Student: The target is a bacterial thioredoxin-dependent peroxiredoxin: MKKLPNFTLSLIDGSVLKSSAITSKTILFFYPKAMTPGCTVEVNEFQSNLNKFQKLAFTIIGCSKDPIENNIKFAEKYKLKYSLASDLTDVCEKLGIWIEKSMYGKKYFGIDRSTFMIDSKGKLFKQWNKVKVKDHVKEVLEIAKNCP

The starting minibinder is: DEEFIELFLDQLRELIEELAEEPDEDYMEVLREIVEIIDEFSDDNDNEEAAEEIKEVVGEIIRQSDDMREAAMEVVDIVLEIIEEYRRRRRRR

A model of the two together, with the target as the first chain:
């Protein structure tokens, strides 16, 4: 298992999450832009399965580079019962998921849709990159059953 | 399915209006999500002909535009139109 790099995320409740302070099983997923269709499906799929993750002793945190206010609105609109966070610094960069994207010759930087499964010792157990939202949460939940 | 995509495109139109003063990068993320949803639509619903036509039209709009908000609004409208036309053709068969 790999150690996570040191980082701090700003949670929508005003608190912070330090990677060095993670001591329980955690799903940390990253979405490109709050309120967009795929991100909306993704946050709602995690919400629909939240009880199952909690029975496996997992906390769920979703993260993007949206301002805190926008992630607050996102969580409130969809009545999420798990936390969202904003990367206001360079967390995505440190995790290698702030990538140059290209679409029809137009280039821009954005978040590579990713999911990090963190075990009870704060170690990275599994990572998904280039996530396609369909069936993703179902796969994460299945792998979660094996996370120590 | 087609009803699911139409629902999200309607929600997207609302989002584009709320993002009215945002940088082009935000609209590029919107456009990318449309393309990705259309890809998933073609895989699961045997709508490959419609999905291919949509991607060709979307690509032309993106390549030719210098205003990504305007491009995103046009893409939403044209994708809905293509899906409805494909649905009409299927009913006539």
């Amino acid at each position: 298992m790999k150690k996570l790099p040191n980082f701090t995320l700003s949670l929508i409740d005003g608190s912070v999450l330090k990677s060095s302070a993670i001591t329980s099983k955690t799903i940390l997923f990253f979405y490109p832009k709050a309120m967009t269709p795929g991100c909306t499906v993704e946050v709602n799929e995690f919400q629909s399965n939240l009880n199952k993750f909690q029975k496996l002793a997992f906390t769920i945190i979703g993260c993007s580079k949206d301002p805190i206010e926008n992630n607050i609105k996102f969580a409130e609109k969809y009545k999420l019962k798990y936390s969202l966070a904003s990367d206001l610094t360079d967390v995505c960069e440190k995790l290698g998921i702030w990538i140059e994207k290209s679409m029809y010759g137009k280039k821009y930087f954005g978040i590579d849709r990713s999911t990090f499964m963190i075990d009870s010792k704060g170690k990275l157990f599994k990572q998904w990159n280039k996530v396609k939202v369909k069936d993703h949460v179902k796969e994460v939940l299945e792998i979660a059953k094996n996370c120590p | 399915d087609e009803e699911f995509i139409e629902l999200f495109l309607d929600q997207l139109r609302e989002l584009i209006e709320e993002l009215a003063e945002e940088p082009d990068e935000d609209y590029m993320e919107v456009l990318r999500e449309i393309v990705e949803i259309i890809d998933e639509f073609s895989d699961d619903n045997d709508n490959e002909e419609a999905a291919e036509e949509i991607k060709e039209v979307v690509g032309e709009i993106i390549r030719q535009s210098d205003d990504m908000r305007e491009a995103a609004m046009e893409v939403v409208d044209i994708v809905l139109e293509i899906i409805e036309e494909y649905r009409r053709r299927r009913r006539r068969r």

Tutor: However believable, the structures and binding effects here are all computed, not measured.

Student: With isoleucine in place of Leu31 and serine in place of Ile37, does the binder still hold onto the target as well?

Tutor: Yes, and even better, by prediction, so this becomes the template, the design that further swaps build on. Both positions are on the binder's second helix. Ile31 rests against the target's Met103, which leucine only grazed. Ser37 keeps contact with the target's Pro37 and adds a hydrogen bond to its Gly38 backbone. Either swap could be responsible.

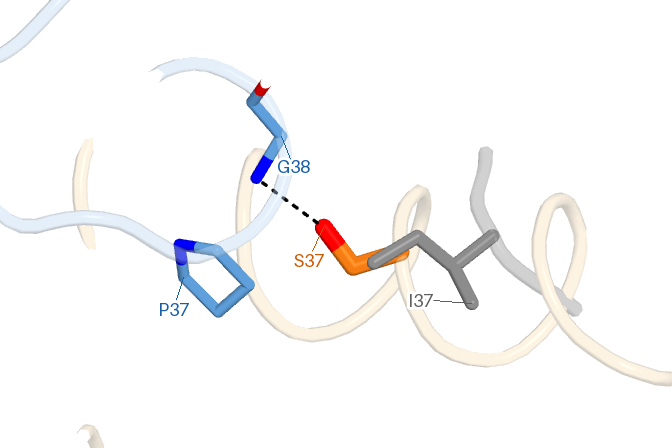
Serine in place of Ile37 near the target's Pro37 and Gly38, with the old side chain gray, the new one orange and target residues blue. Here and below, any dashes link polar atoms that lie close in one sampled model; the description keeps to bonds found in a majority of the models.

Student: Would lysine in place of Ser37 give me a better binder?

Tutor: No, a worse one is predicted. Lysine still meets the target's Pro37 but loses the bond to Gly38. A long, charged side chain probably fits poorly so near the target's backbone. Serine stays.

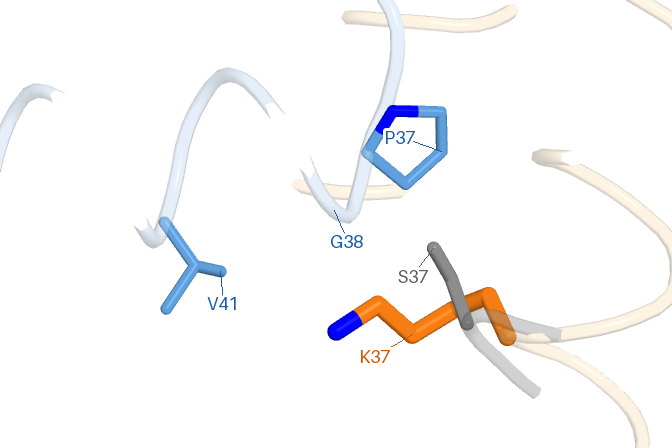
Lysine in place of Ser37, with the target's Pro37, Gly38 and Val41.

Student: Suppose I had lysine in place of Glu18 and alanine in place of Glu40. Would the binder be poorer?

Tutor: No, it is predicted to be about as good, and the template stands. Position 18, on the first helix, only skims the target's Met35 either way. Alanine gives up Glu40's hydrogen bonds to the target's backbone at Val133 and Lys134, which suggests they contribute little here.

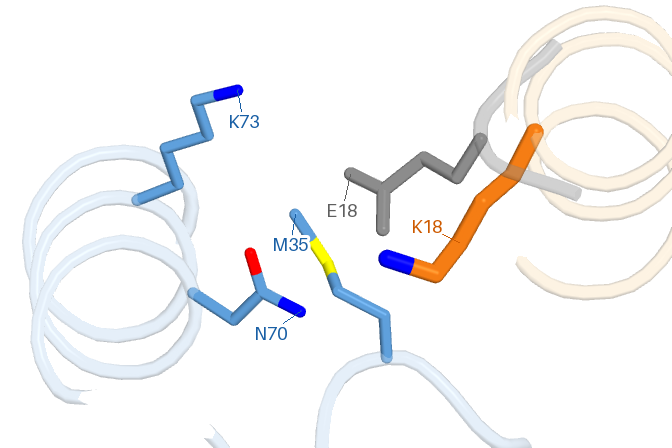
Lysine in place of Glu18, with the target's Met35, Asn70 and Lys73.

Student: Is tyrosine in place of Asp26, with methionine in place of Val58, harmful or helpful?

Tutor: Harmful, the predictions say, so neither is kept. Loop position 26 touches the target's Lys33 either way, but tyrosine removes a negative charge beside that lysine. On the third helix, methionine only brushes the target's Tyr104, where valine sat snugly. Either could account for the decline.

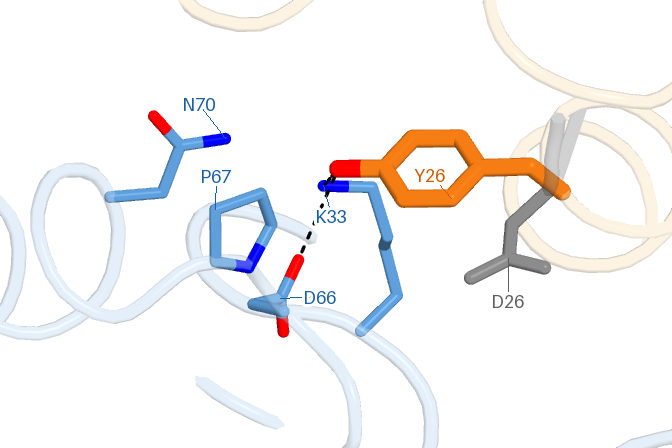
Tyrosine in place of Asp26, with the target's Lys33, Asp66, Pro67 and Asn70.

Student: True or false: tyrosine in place of Val58 would boost affinity.

Tutor: False; predicted affinity goes down. Tyrosine still lies against the target's Tyr104, but the backbone of binder Lys55 loses its hydrogen bond to that residue. Compact valine seems to leave room for a better fit, and it stays.

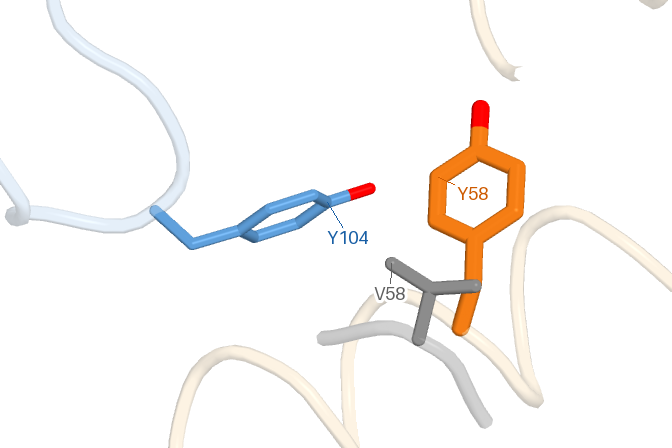
Tyrosine in place of Val58, with the target's Tyr104.

Student: With leucine in place of Phe4, glutamine in place of Glu40 and leucine in place of Phe41, does it hold on as well?

Tutor: Yes, just as well in the model, so the template is unchanged. Positions 4 and 41 make no lasting target contact before or after. Glutamine loses Glu40's backbone bonds and only grazes the target's Lys134, again with no evident cost.

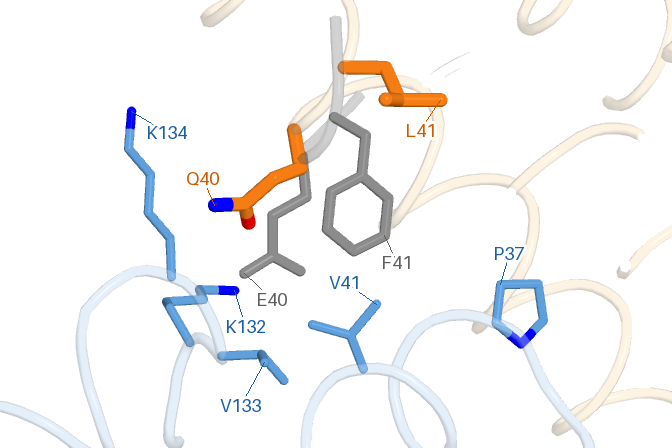
Glutamine in place of Glu40 and leucine in place of Phe41, with the target's Pro37, Val41, Lys132, Val133 and Lys134.

Student: Would glycine in place of Glu40 give me a better binder?

Tutor: No, an equivalent one is expected, and glutamate stays. Glycine has no stable contact with the target at all. Made alone, this swap is the clearest sign that the bonds to the target's Val133 and Lys134 are dispensable in this template, perhaps because water can replace them.

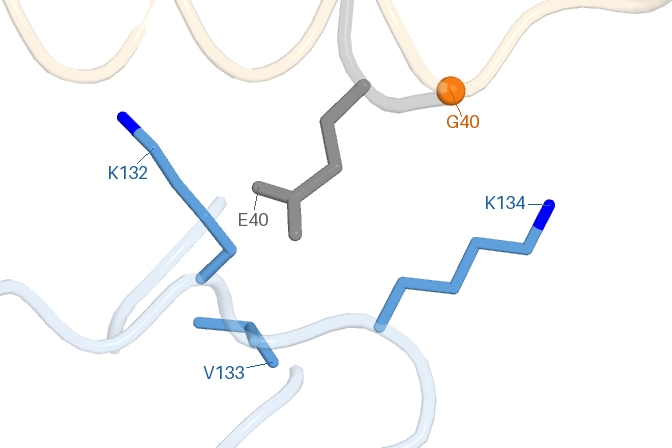
Glycine in place of Glu40, with the target's Lys132, Val133 and Lys134.

Student: Suppose tyrosine were present in place of Glu29. Would the binder be poorer?

Tutor: Yes, far poorer by prediction, and the swap is dropped. Glu29, on the second helix, lies against the target's Tyr108 and forms a salt bridge with its Lys101. With tyrosine, the binder has no reliably predicted placement, so I can only suspect the lost charge or the bulky ring.

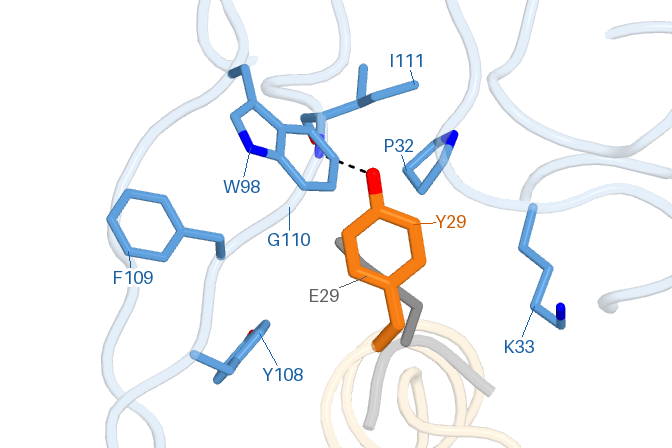
Tyrosine in place of Glu29, with nearby target residues including Pro32, Lys33 and Tyr108.

Student: Is phenylalanine in place of Met28 harmful or helpful?

Tutor: Helpful, according to the predictions, and this is the new template. The ring keeps methionine's contacts with the target's Met103 and Tyr108 and also reaches Lys106. A broad hydrophobic face plausibly covers that patch better. Elsewhere, binder Phe4 now meets the target's Val41 and binder Phe41 its Val133, although Ser37 loses its hydrogen bond.

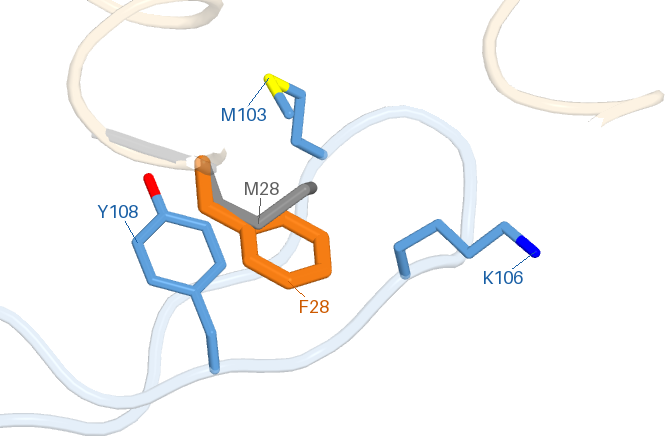
Phenylalanine in place of Met28, with the target's Met103, Lys106 and Tyr108.

Student: True or false: leucine in place of Phe4, with leucine in place of Ile31, would boost affinity.

Tutor: False; computed affinity falls steeply, and both are discarded. Leu31 still touches the target's Met103, but Leu4 loses the contact with its Val41. Leucine at 4 was tolerated when phenylalanine had no contact to lose, so the ring may matter now, though position 31 could share the blame.

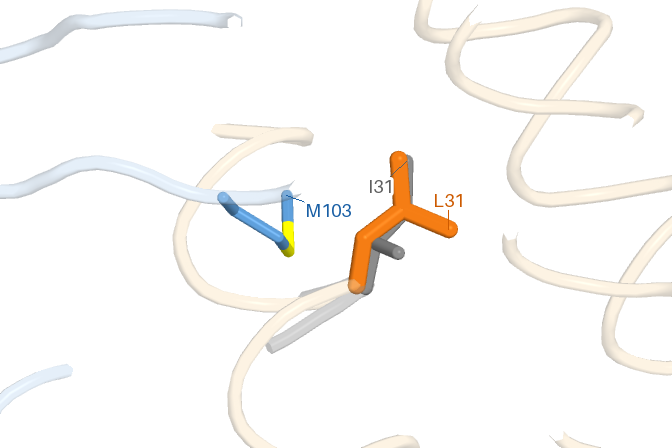
Leucine in place of Ile31, with the target's Met103.

Student: With asparagine in place of Asp24, isoleucine in place of Arg32 and valine in place of Tyr86, does it hold on as well?

Tutor: No, it is predicted to hold on less well, so the template stays. On the second helix, Ile32 trades arginine's hydrogen bonds to the target's Ser102 backbone and Tyr108 for hydrophobic contact with Met103 and Tyr108, and removes a positive charge near Lys101. Binder Glu33 also loses bonds to the target's Thr36 and Gly38. Positions 24 and 86 have no lasting target contact but could affect the fold, so the cause is unclear.

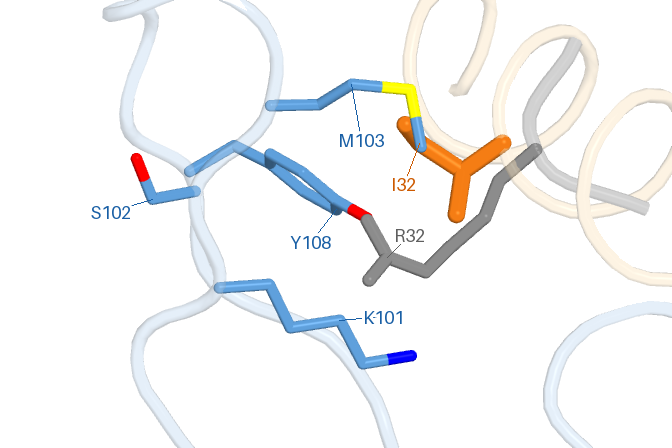
Isoleucine in place of Arg32, with the target's Lys101, Ser102, Met103 and Tyr108.

Student: Would isoleucine in place of Leu7 and asparagine in place of Phe41 give me a better binder?

Tutor: No, a much worse one is predicted, and neither is kept. Leu7, on the first helix, rests on the target's Thr40 and Tyr78, while Phe41, on the second, covers its Val41, Val133 and Lys134. Neither replacement keeps those contacts, and binder Phe4 loses Val41 too. Together they appear to strip away a hydrophobic cluster.

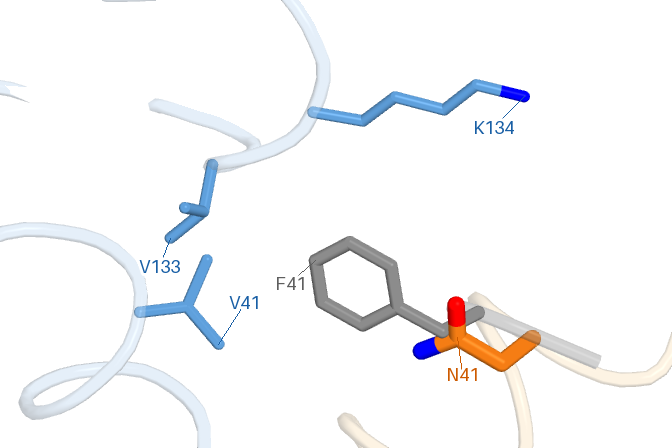
Asparagine in place of Phe41, with the target's Val41, Val133 and Lys134.

Student: Suppose tryptophan were present in place of Glu29. Would the binder be poorer?

Tutor: Yes, far poorer in the model, so glutamate remains. Tryptophan keeps contact with the target's Lys33 but loses Tyr108 and the salt bridge to Lys101. The binder shifts, and its Ile31 leaves the target's Met103. As with tyrosine, a large neutral ring seems unsuited to this spot between lysines.

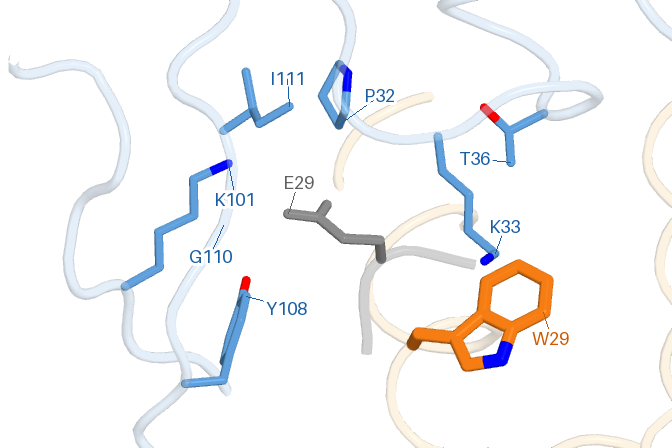
Tryptophan in place of Glu29, with nearby target residues including Lys33, Lys101 and Tyr108.

Student: Is serine in place of Leu7, with glutamine in place of Asp10 and isoleucine in place of Ser37, harmful or helpful?

Tutor: Harmful, by prediction, and none carries forward. Small, polar Ser7 loses the target's Thr40 and Tyr78, and neutral Gln10 loses the salt bridge to its Lys77. Ile37 still touches the target's Pro37. The first helix's losses are a plausible cause, but the swaps can't be separated.

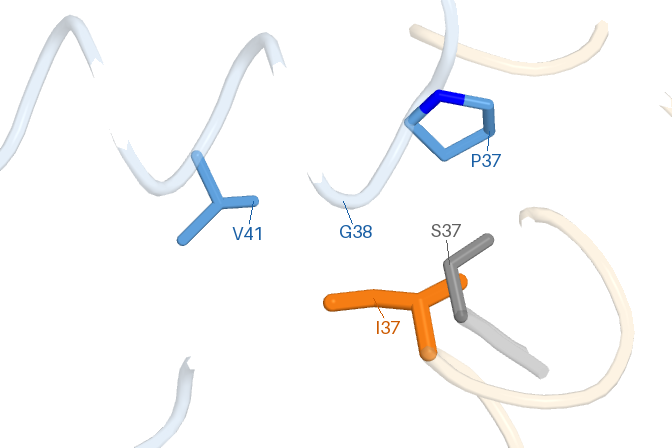
Isoleucine in place of Ser37, with the target's Pro37, Gly38 and Val41.

Student: True or false: histidine in place of Gln11, isoleucine in place of Arg32 and aspartate in place of Glu40 would boost affinity.

Tutor: True, predicted affinity goes up, and all three are kept. The binder settles into a shifted position. On the first helix, His11 stays against the target's Thr36 and Pro37 but hydrogen-bonds to the Met35 backbone instead of Thr40 and Tyr78. Ile32 again exchanges hydrogen bonds for contact with the target's Met103 and Tyr108. Asp40 leaves the stretch around the target's Val133 to touch Gly38 and pair with Arg113. Ile32 also appeared in a losing step, so the credit belongs to the combination.

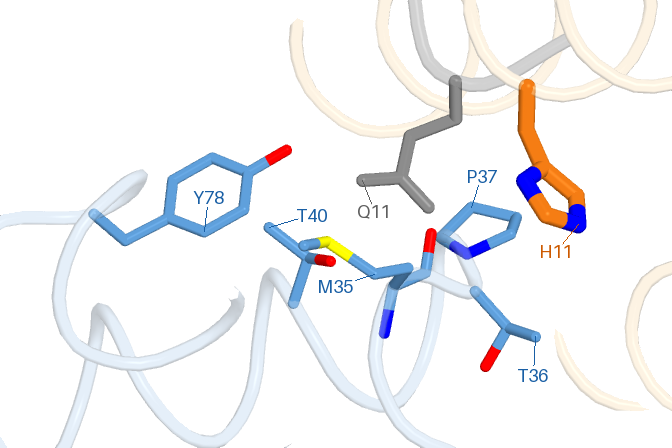
Histidine in place of Gln11, with the target's Met35, Thr36, Pro37, Thr40 and Tyr78.

Student: Which design is best overall?

Tutor: That last one, predicted to bind far better than the start, with a confidently modelled interface: DEEFIELFLDHLRELIEELAEEPDEDYFEVIIEIVESIDDFSDDNDNEEAAEEIKEVVGEIIRQSDDMREAAMEVVDIVLEIIEEYRRRRRRR

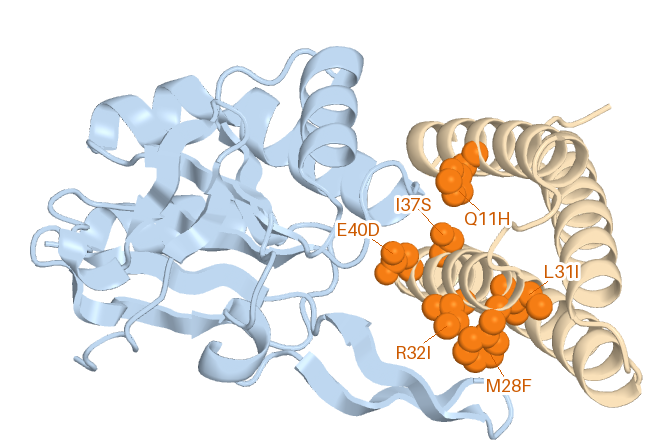
The final complex, with the target pale blue, the binder pale orange and side chains that differ from the start as orange spheres.

Student: So what does this target want from a binder?

Tutor: The predictions favor hydrophobic cover on two patches. Binder Phe4, Leu7, Phe8 and His11 gather around the target's Pro37, with little Ser37 alongside. Binder Phe28, Ile31, Ile32 and Val35 surround the target's Met103, while Val58 and Ile62 meet its Tyr104. Phenylalanine at 28 is the only gain traced to a single swap.

Around these patches, the favored design sets acids against the target's positive charges: Glu14 with Lys77, Glu33 with Lys33, Glu36 with Lys101 and Asp40 with Arg113.

The predictions argue against large rings at binder position 29, even though Glu29's salt bridge is gone in the final design, and against lysine at 37 or tyrosine at 58. With less certainty, since those swaps came in groups, they also favor keeping Phe4, Leu7, Ile31 and Phe41.